# Side-chain choices in a nanobody against a DUF2835 protein

The starting design is a 118-residue nanobody (VHH), modelled against helices and a loop of its target, a DUF2835 family protein from Pseudomonadota. All structures and effects on binding described here are computed predictions, not laboratory measurements.

Target sequence: MQRHRFSIDISADTFLRYYRGVASAVIVRGEDGRTIQLPAKHFRPFVTAAGVSGRFELLLDANGKLIELRRL

Starting design: EVQLVESGGGLVQPGGSLTLSCAASGFTIIDDGLAWYRQAPGKKRELVAGVDIFDRTEYMDSVKGRFTISRDNAKNSVYLQMNSLRAEDTAVYYCAALDLAGSPRLYWGQGTLVTVSS

Structure prediction before any mutation:
């Protein structure tokens, strides 16, 4: 099990750019300095018309499959 | 045709209350992030309140405890309850929806004017 924490603060327009992009992914920097690429769709539950903001925790299984994305 | 239509603005005394409504047509808001913005004369448009698809809310500091955003998916509408109004709340209020279905898009209403004056 892998655990990653990161913060994000992006506008609705910026989120749409990621969501519409070819990879449809958001790139964030973890608190440990690592770059994390997540499909933008995983942020849908946290979106307002102001965009996405907050500190998040990402849990992956041993194979790197998404278990959970949650707001801290 | 996709529309957001605000209503409920008007003239109100300081300390008074208003309820703003925003009705969506041409799409459903159930999977959308929603927000109210405002723009006072000579100022930039600013976020007032937002609500996500699970009804979790956020507010700008100056309106916390006075304003409440809510959604009613059955009526395809979003509301802003404004209590303890102040002169500084005078602005055109805009409803916004971030629709991620189909062709993802940010929709805006045309605005409703709120004037807080004696």
């Amino acid at each position: 099990m892998q655990r990653h924490r990161f913060s994000i603060d992006i506008s609705a327009d910026t989120f749409l750019r990621y969501y519409r992009g070819v990879a449809s992914a958001v790139i964030v920097r973890g608190e440990d300095g690592r770059t994390i690429q997540l499909p933008a769709k995983h942020f849908r539950p946290f979106v307002t018309a102001a965009g996405v903001s907050g500190r998040f925790e990402l849990l992956l299984d041993a194979n790197g499959k998404l278990i959970e994305l949650r707001r801290l | 045709e996709v529309q957001l239509v605000e209503s409920g603005g008007g003239l109100v005394q300081p300390g008074g209350s208003l309820t703003l409504s925003c009705a969506a047509s041409g799409f459903t808001i159930i999977d959308d992030g929603l927000a109210w913005y405002r723009q006072a004369p000579g100022k930039k448009r600013e976020l007032v309140a937002g609500v996500d698809i699970f009804d979790r809310t956020e507010y700008m500091d100056s309106v916390k405890g006075r304003f409440t955003i809510s959604r009613d998916n059955a009526k395809n509408s979003v509301y802003l309850q404004m209590n303890s109004l102040r002169a500084e709340d005078t602005a055109v209020y805009y409803c916004a929806a971030l629709d991620l279905a189909g062709s993802p898009r940010l929709y805006w209403g045309q605005g409703t004017l709120v004037t807080v004056s004696s």

Numbering is sequential along each chain and follows no antibody scheme. Of the binder's three recognition loops, CDR1 rests Ala35 on target Ala49, and CDR2 gathers around target Pro45, Phe46 and Thr48. CDR3 spreads Leu98, Leu100, Pro104 and Leu106 over a largely hydrophobic surface that includes target Ala12, Phe15, Leu16 and Tyr19. Framework residues Tyr37 and Leu47 meet target Ala49 and Ala50.

Each candidate makes one replacement in the best design so far and is compared with that design.

## Candidate 1

Problem: What happens on changing binder Asp52 to Ala in CDR2?

Solution: The replacement is predicted to be advantageous and is carried forward. Asp only grazes target residues Pro45 through Thr48, whereas Ala packs against Phe46. A small nonpolar group probably suits this aromatic neighbour better than a charge does. The gain comes despite binder Tyr37 losing its hydrogen bond to target Ala49, and binder Arg56 leaving Phe46.

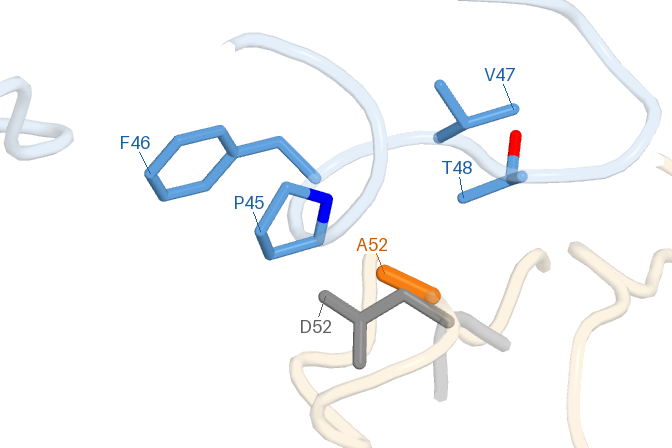
Asp52 to Ala near target Pro45, Phe46, Val47 and Thr48, with the old side chain gray, the new one orange and target residues blue. Dashes in these pictures mark polar contacts in a single prediction; the discussion ignores those that don't recur across predictions.

## Candidate 2

Problem: In CDR1, how does changing binder Gly33 to Val fare?

Solution: It is predicted to be severely damaging, so Gly stays. Gly lightly touches target Val47, Thr48 and Ala49, and with Val no reliable binding arrangement emerges. The branched side chain may not fit beside this loop.

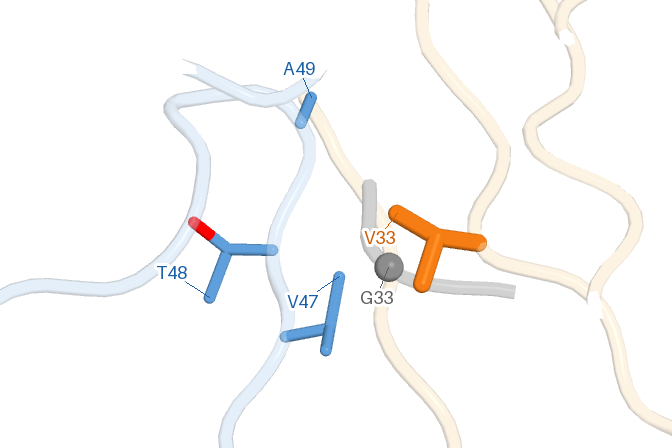
Gly33 to Val beside target Val47, Thr48 and Ala49.

## Candidate 3

Problem: What about binder Gly33 to Ser?

Solution: This too is predicted to be severely damaging and is dropped. Again the binder cannot be placed with confidence. Since even Ser fails, the position may need glycine's minimal size or its backbone freedom.

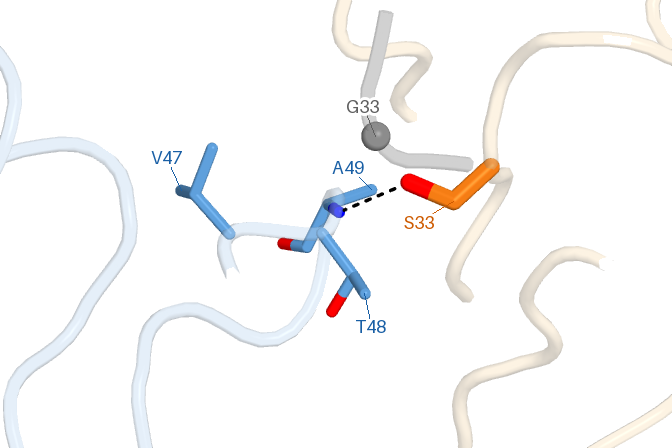
Gly33 to Ser beside target Val47, Thr48 and Ala49.

## Candidate 4

Problem: What follows from changing binder Phe54 to Tyr in CDR2?

Solution: Tyr is predicted to be tolerated, without benefit, so Phe remains. Either ring lies against target Pro45, and the added hydroxyl finds no partner.

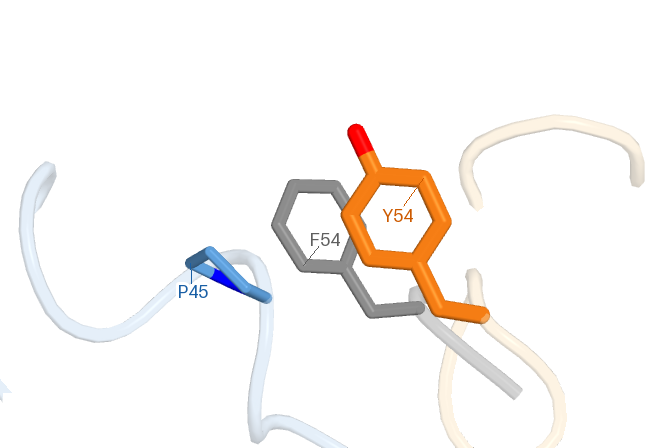
Phe54 to Tyr next to target Pro45.

## Candidate 5

Problem: In CDR3, what is the effect of binder Pro104 to Leu?

Solution: The predicted effect is neutral, and Pro stays. Leu preserves the packing against target Tyr19 and the backbone hydrogen bond to Arg20, and adds packing against Arg20. Losses elsewhere may offset this: binder Leu98 leaves target Val47, and binder Leu106 leaves target Ala12.

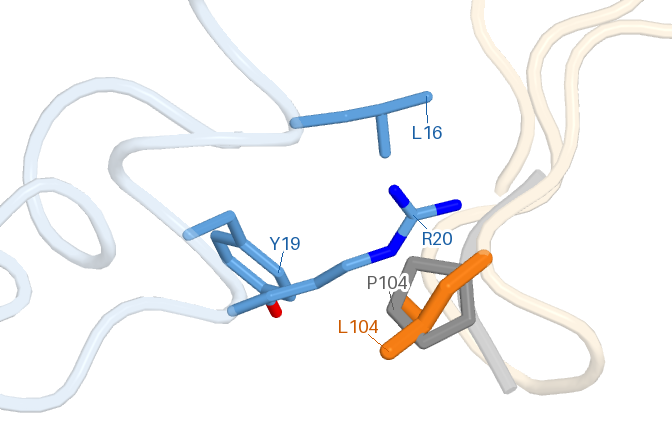
Pro104 to Leu near target Leu16, Tyr19 and Arg20.

## Candidate 6

Problem: How does changing binder Ala96 to Val, at the base of CDR3, turn out?

Solution: Val is predicted to be tolerated but is not adopted. It settles against target Ala49, which Ala only brushes, while binder Leu98 loses touch with target Ala12. The changes may cancel.

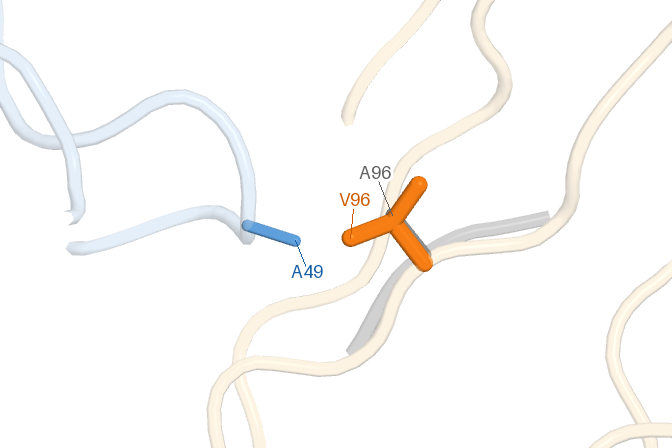
Ala96 to Val next to target Ala49.

## Candidate 7

Problem: What does changing binder Phe54 to Asn do in CDR2?

Solution: Predicted to be advantageous, Asn joins the best design so far. It still packs against target Pro45, and their backbones now share a hydrogen bond, although the backbone bond between binder Leu34 and target Ala49 disappears. A smaller, polar side chain may suit this spot better than an aromatic ring.

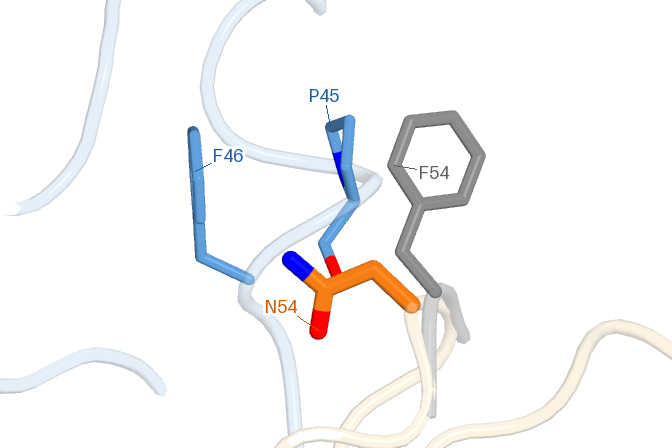
Phe54 to Asn near target Pro45 and Phe46.

## Candidate 8

Problem: In CDR1, what comes of binder Asp32 to Ala?

Solution: This candidate is predicted to be advantageous, and Ala is kept. Neither residue touches the target consistently, so the effect is probably indirect. Neighbouring binder Gly33 gains a backbone-to-backbone hydrogen bond with target Ala49, suggesting that CDR1 settles better, even as binder Leu98 loses contact with Ala49.

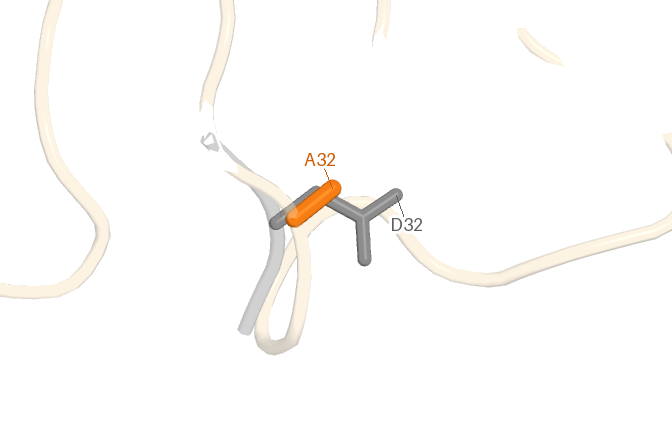
Asp32 to Ala, with no target residue close enough to be drawn.

## Candidate 9

Problem: How does the design respond to binder Ala52 to Val in CDR2?

Solution: Val is predicted to be damaging, so Ala stays. Val reaches target Val47 as well as Phe46, but binder Ile53 and Asn54 lose their backbone hydrogen bonds to target Val47 and Pro45, respectively. The extra bulk may displace CDR2, outweighing a new salt bridge between binder Glu58 and target Arg71.

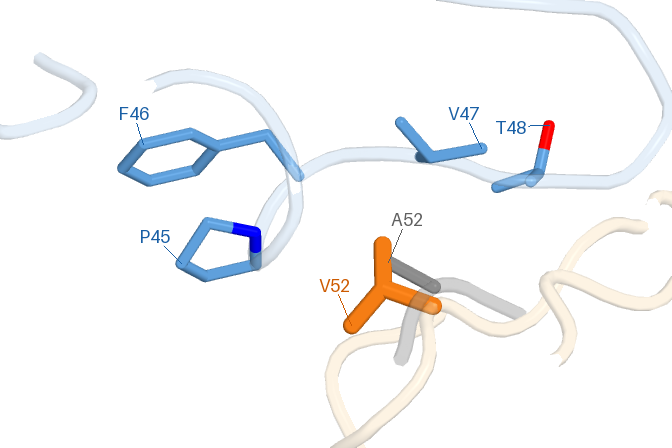
Ala52 to Val near target Pro45, Phe46, Val47 and Thr48.

## Candidate 10

Problem: What results from changing binder Arg56 to Glu in CDR2?

Solution: The charge reversal is predicted to be neutral, and Arg remains. Arg lies against the similarly charged target Arg71, whereas Glu forms a salt bridge with it, and binder Glu58 gains a hydrogen bond to target Thr48. These contacts do not explain the lack of benefit.

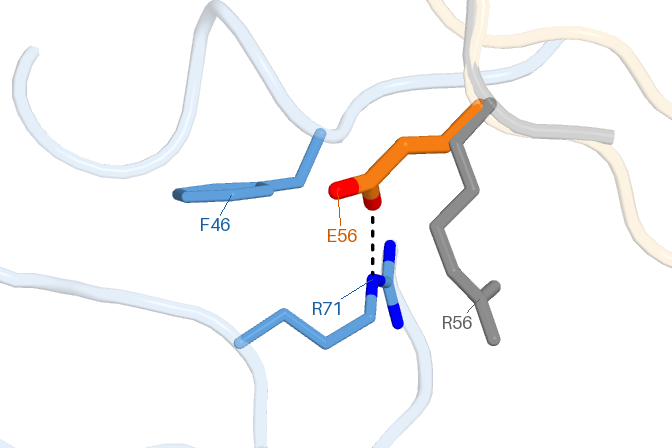
Arg56 to Glu near target Phe46 and Arg71.

## Candidate 11

Problem: In CDR3, how does binder Arg105 to Ser fare?

Solution: Ser is predicted to be tolerated, with no gain, and is not kept. Both residues merely skim target Leu16 and Arg20, so the long, charged side chain probably contributes little.

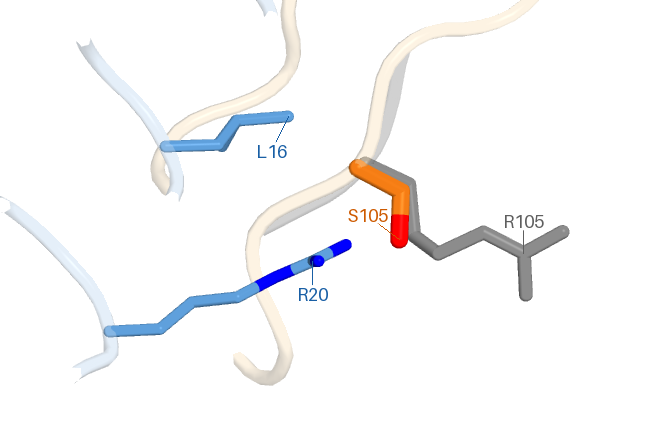
Arg105 to Ser near target Leu16 and Arg20.

## Candidate 12

Problem: With Asn54 and Ala32 now in the binder, what does Pro104 to Leu do?

Solution: Once more it is predicted to be neutral, and Pro stays. The contacts with target Tyr19 and Arg20 persist, and the hydrogen bond uses the binder's backbone, which either residue supplies. Binder Leu106 trades target Ala12 for Ala49, and binder Leu100 leaves target Arg44.

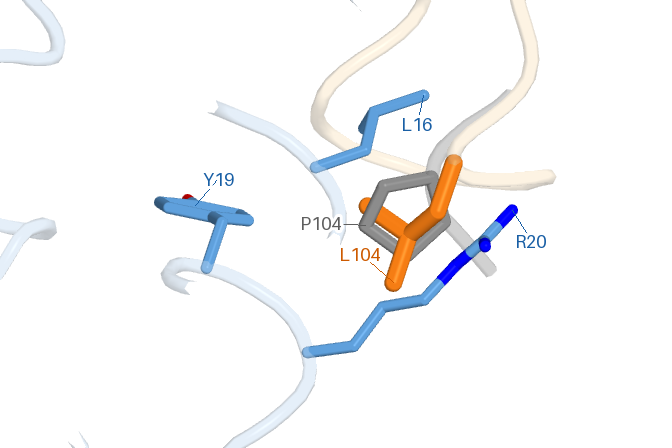
Pro104 to Leu beside target Leu16, Tyr19 and Arg20.

## Candidate 13

Problem: What is the effect of binder Asn54 to Tyr in CDR2?

Solution: The replacement is predicted to be damaging and is discarded. Tyr retains both the packing and the backbone hydrogen bond with target Pro45, while binder Leu98 regains target Ala49. The contacts therefore leave the preference for Asn unexplained.

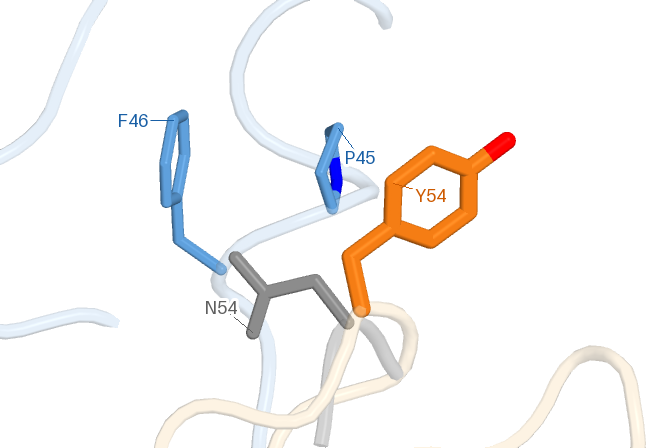
Asn54 to Tyr near target Pro45 and Phe46.

## Candidate 14

Problem: What happens on changing binder Ala52 to Tyr in CDR2?

Solution: Tyr is predicted to be damaging, and Ala remains. The ring keeps contact with target Phe46, reaches Thr48 and hydrogen-bonds to Arg71, which also gains polar links to binder Arg56 and Glu58. The added contacts do not account for the decline, but as with Val, fitting a larger group here may carry a cost.

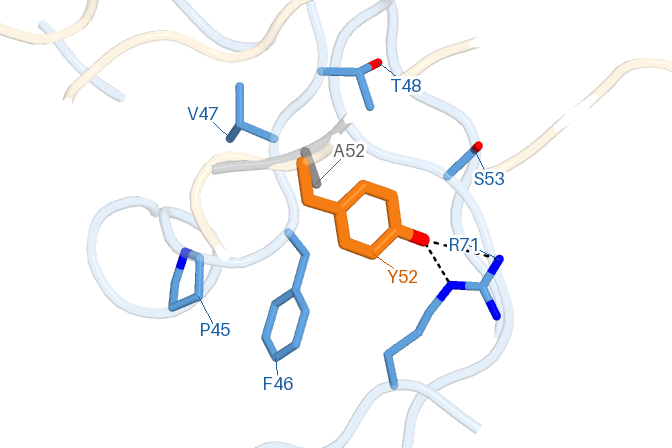
Ala52 to Tyr among target residues including Phe46, Thr48 and Arg71.

## Candidate 15

Problem: How does binder Arg56 to Tyr, in CDR2, turn out?

Solution: It is predicted to be tolerated, leaving the best design so far unchanged. Tyr rests against target Arg71 without a like charge, and binder Glu58 gains a hydrogen bond to target Thr48. Together with the Glu result, this suggests that charge at position 56 matters little.

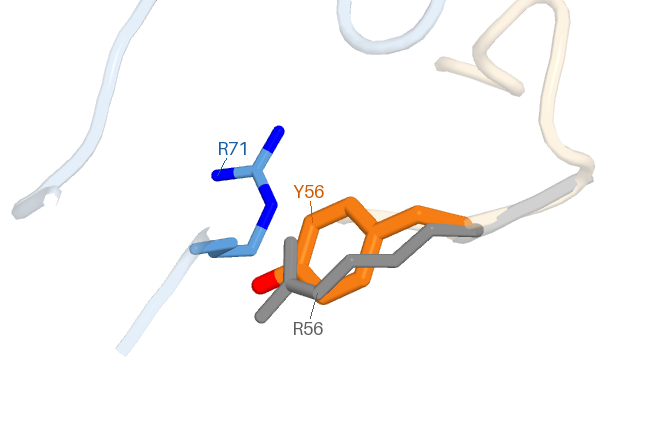
Arg56 to Tyr next to target Arg71.

## Candidate 16

Problem: What follows from changing binder Ala96 to Tyr in CDR3?

Solution: This candidate is predicted to be severely damaging, so Ala stays. Tyr presses against target Ala49, which Ala only grazes, and binder Gly33 loses its backbone hydrogen bond to that residue. Binder Leu106 also shifts from target Ala12 to Leu16. The space apparently admits Val but not a large ring.

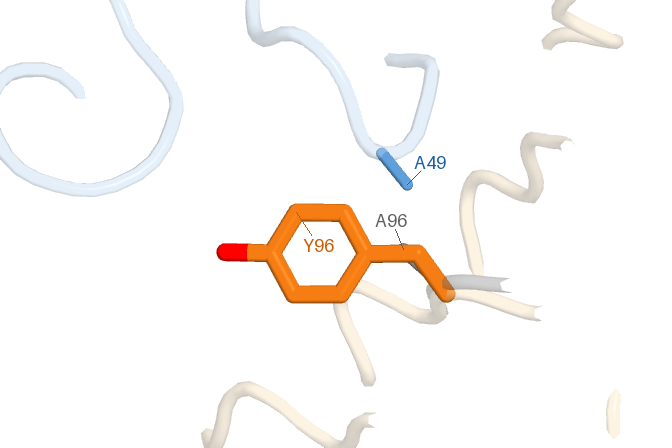
Ala96 to Tyr next to target Ala49.

## Candidate 17

Problem: In CDR3, what comes of binder Arg105 to Lys?

Solution: The prediction is neutral, and Arg is retained. Lys keeps the positive charge and, like Arg and Ser, makes only glancing contact with target Leu16 and Arg20.

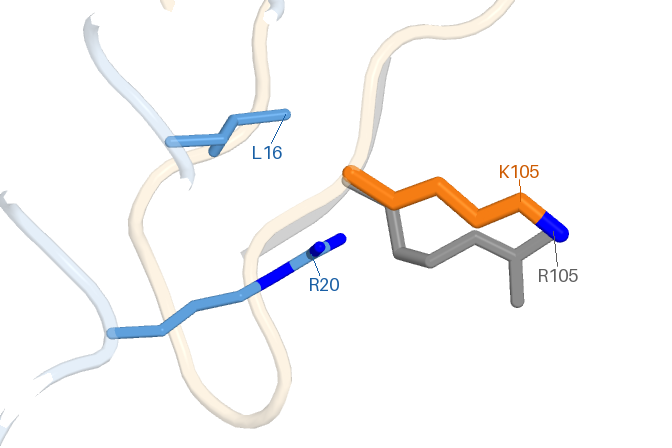
Arg105 to Lys near target Leu16 and Arg20.

## Candidate 18

Problem: What does changing binder Gly50 to Asp do in CDR2?

Solution: Asp is predicted to be tolerated but is not adopted. It packs against and hydrogen-bonds to target Thr48, which Gly scarcely reaches. Binder Glu58 also pairs with target Arg71, and binder Leu106 meets target Ala49. The cost of stripping water from Asp may offset these gains.

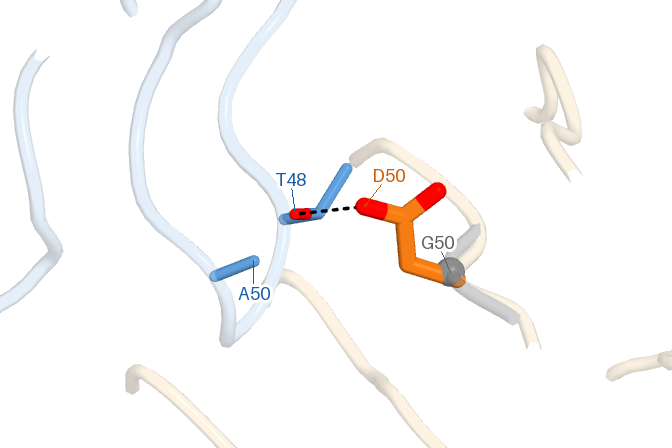
Gly50 to Asp near target Thr48 and Ala50.

## The best design and what the target wants

The best design overall is candidate 8: EVQLVESGGGLVQPGGSLTLSCAASGFTIIDAGLAWYRQAPGKKRELVAGVAINDRTEYMDSVKGRFTISRDNAKNSVYLQMNSLRAEDTAVYYCAALDLAGSPRLYWGQGTLVTVSS

It combines Asp52 to Ala, Phe54 to Asn and Asp32 to Ala. Together these are predicted to be highly advantageous over the start, and the interface is modelled with confidence.

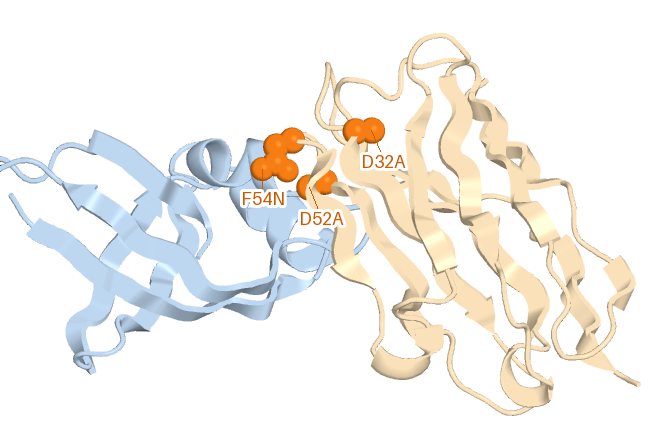
The whole final complex, with the target pale blue, the binder pale orange and side chains that differ from the start as orange spheres.

The predictions favor a binder whose backbone lies close to the target, with binder Gly33, Ile53 and Asn54 hydrogen-bonded to the backbones of target Ala49, Val47 and Pro45, respectively. Nonpolar binder Leu98, Leu100, Pro104 and Leu106 cover the target's helical surface around Ala12, Phe15, Leu16 and Tyr19, while binder Asp31 forms a salt bridge with target Arg44.

In the binder, the favored choices are Gly at 33, Ala over Asp at 32, a small nonpolar Ala at 52, Asn at 54, and compact Ala or Val at 96. Positions 50, 56, 104 and 105 accept the replacements tried without benefit. The predictions argue against adding a side chain at 33, placing Asp or extra bulk at 52, and putting aromatic rings at 54 or 96, even where a larger residue makes more contacts.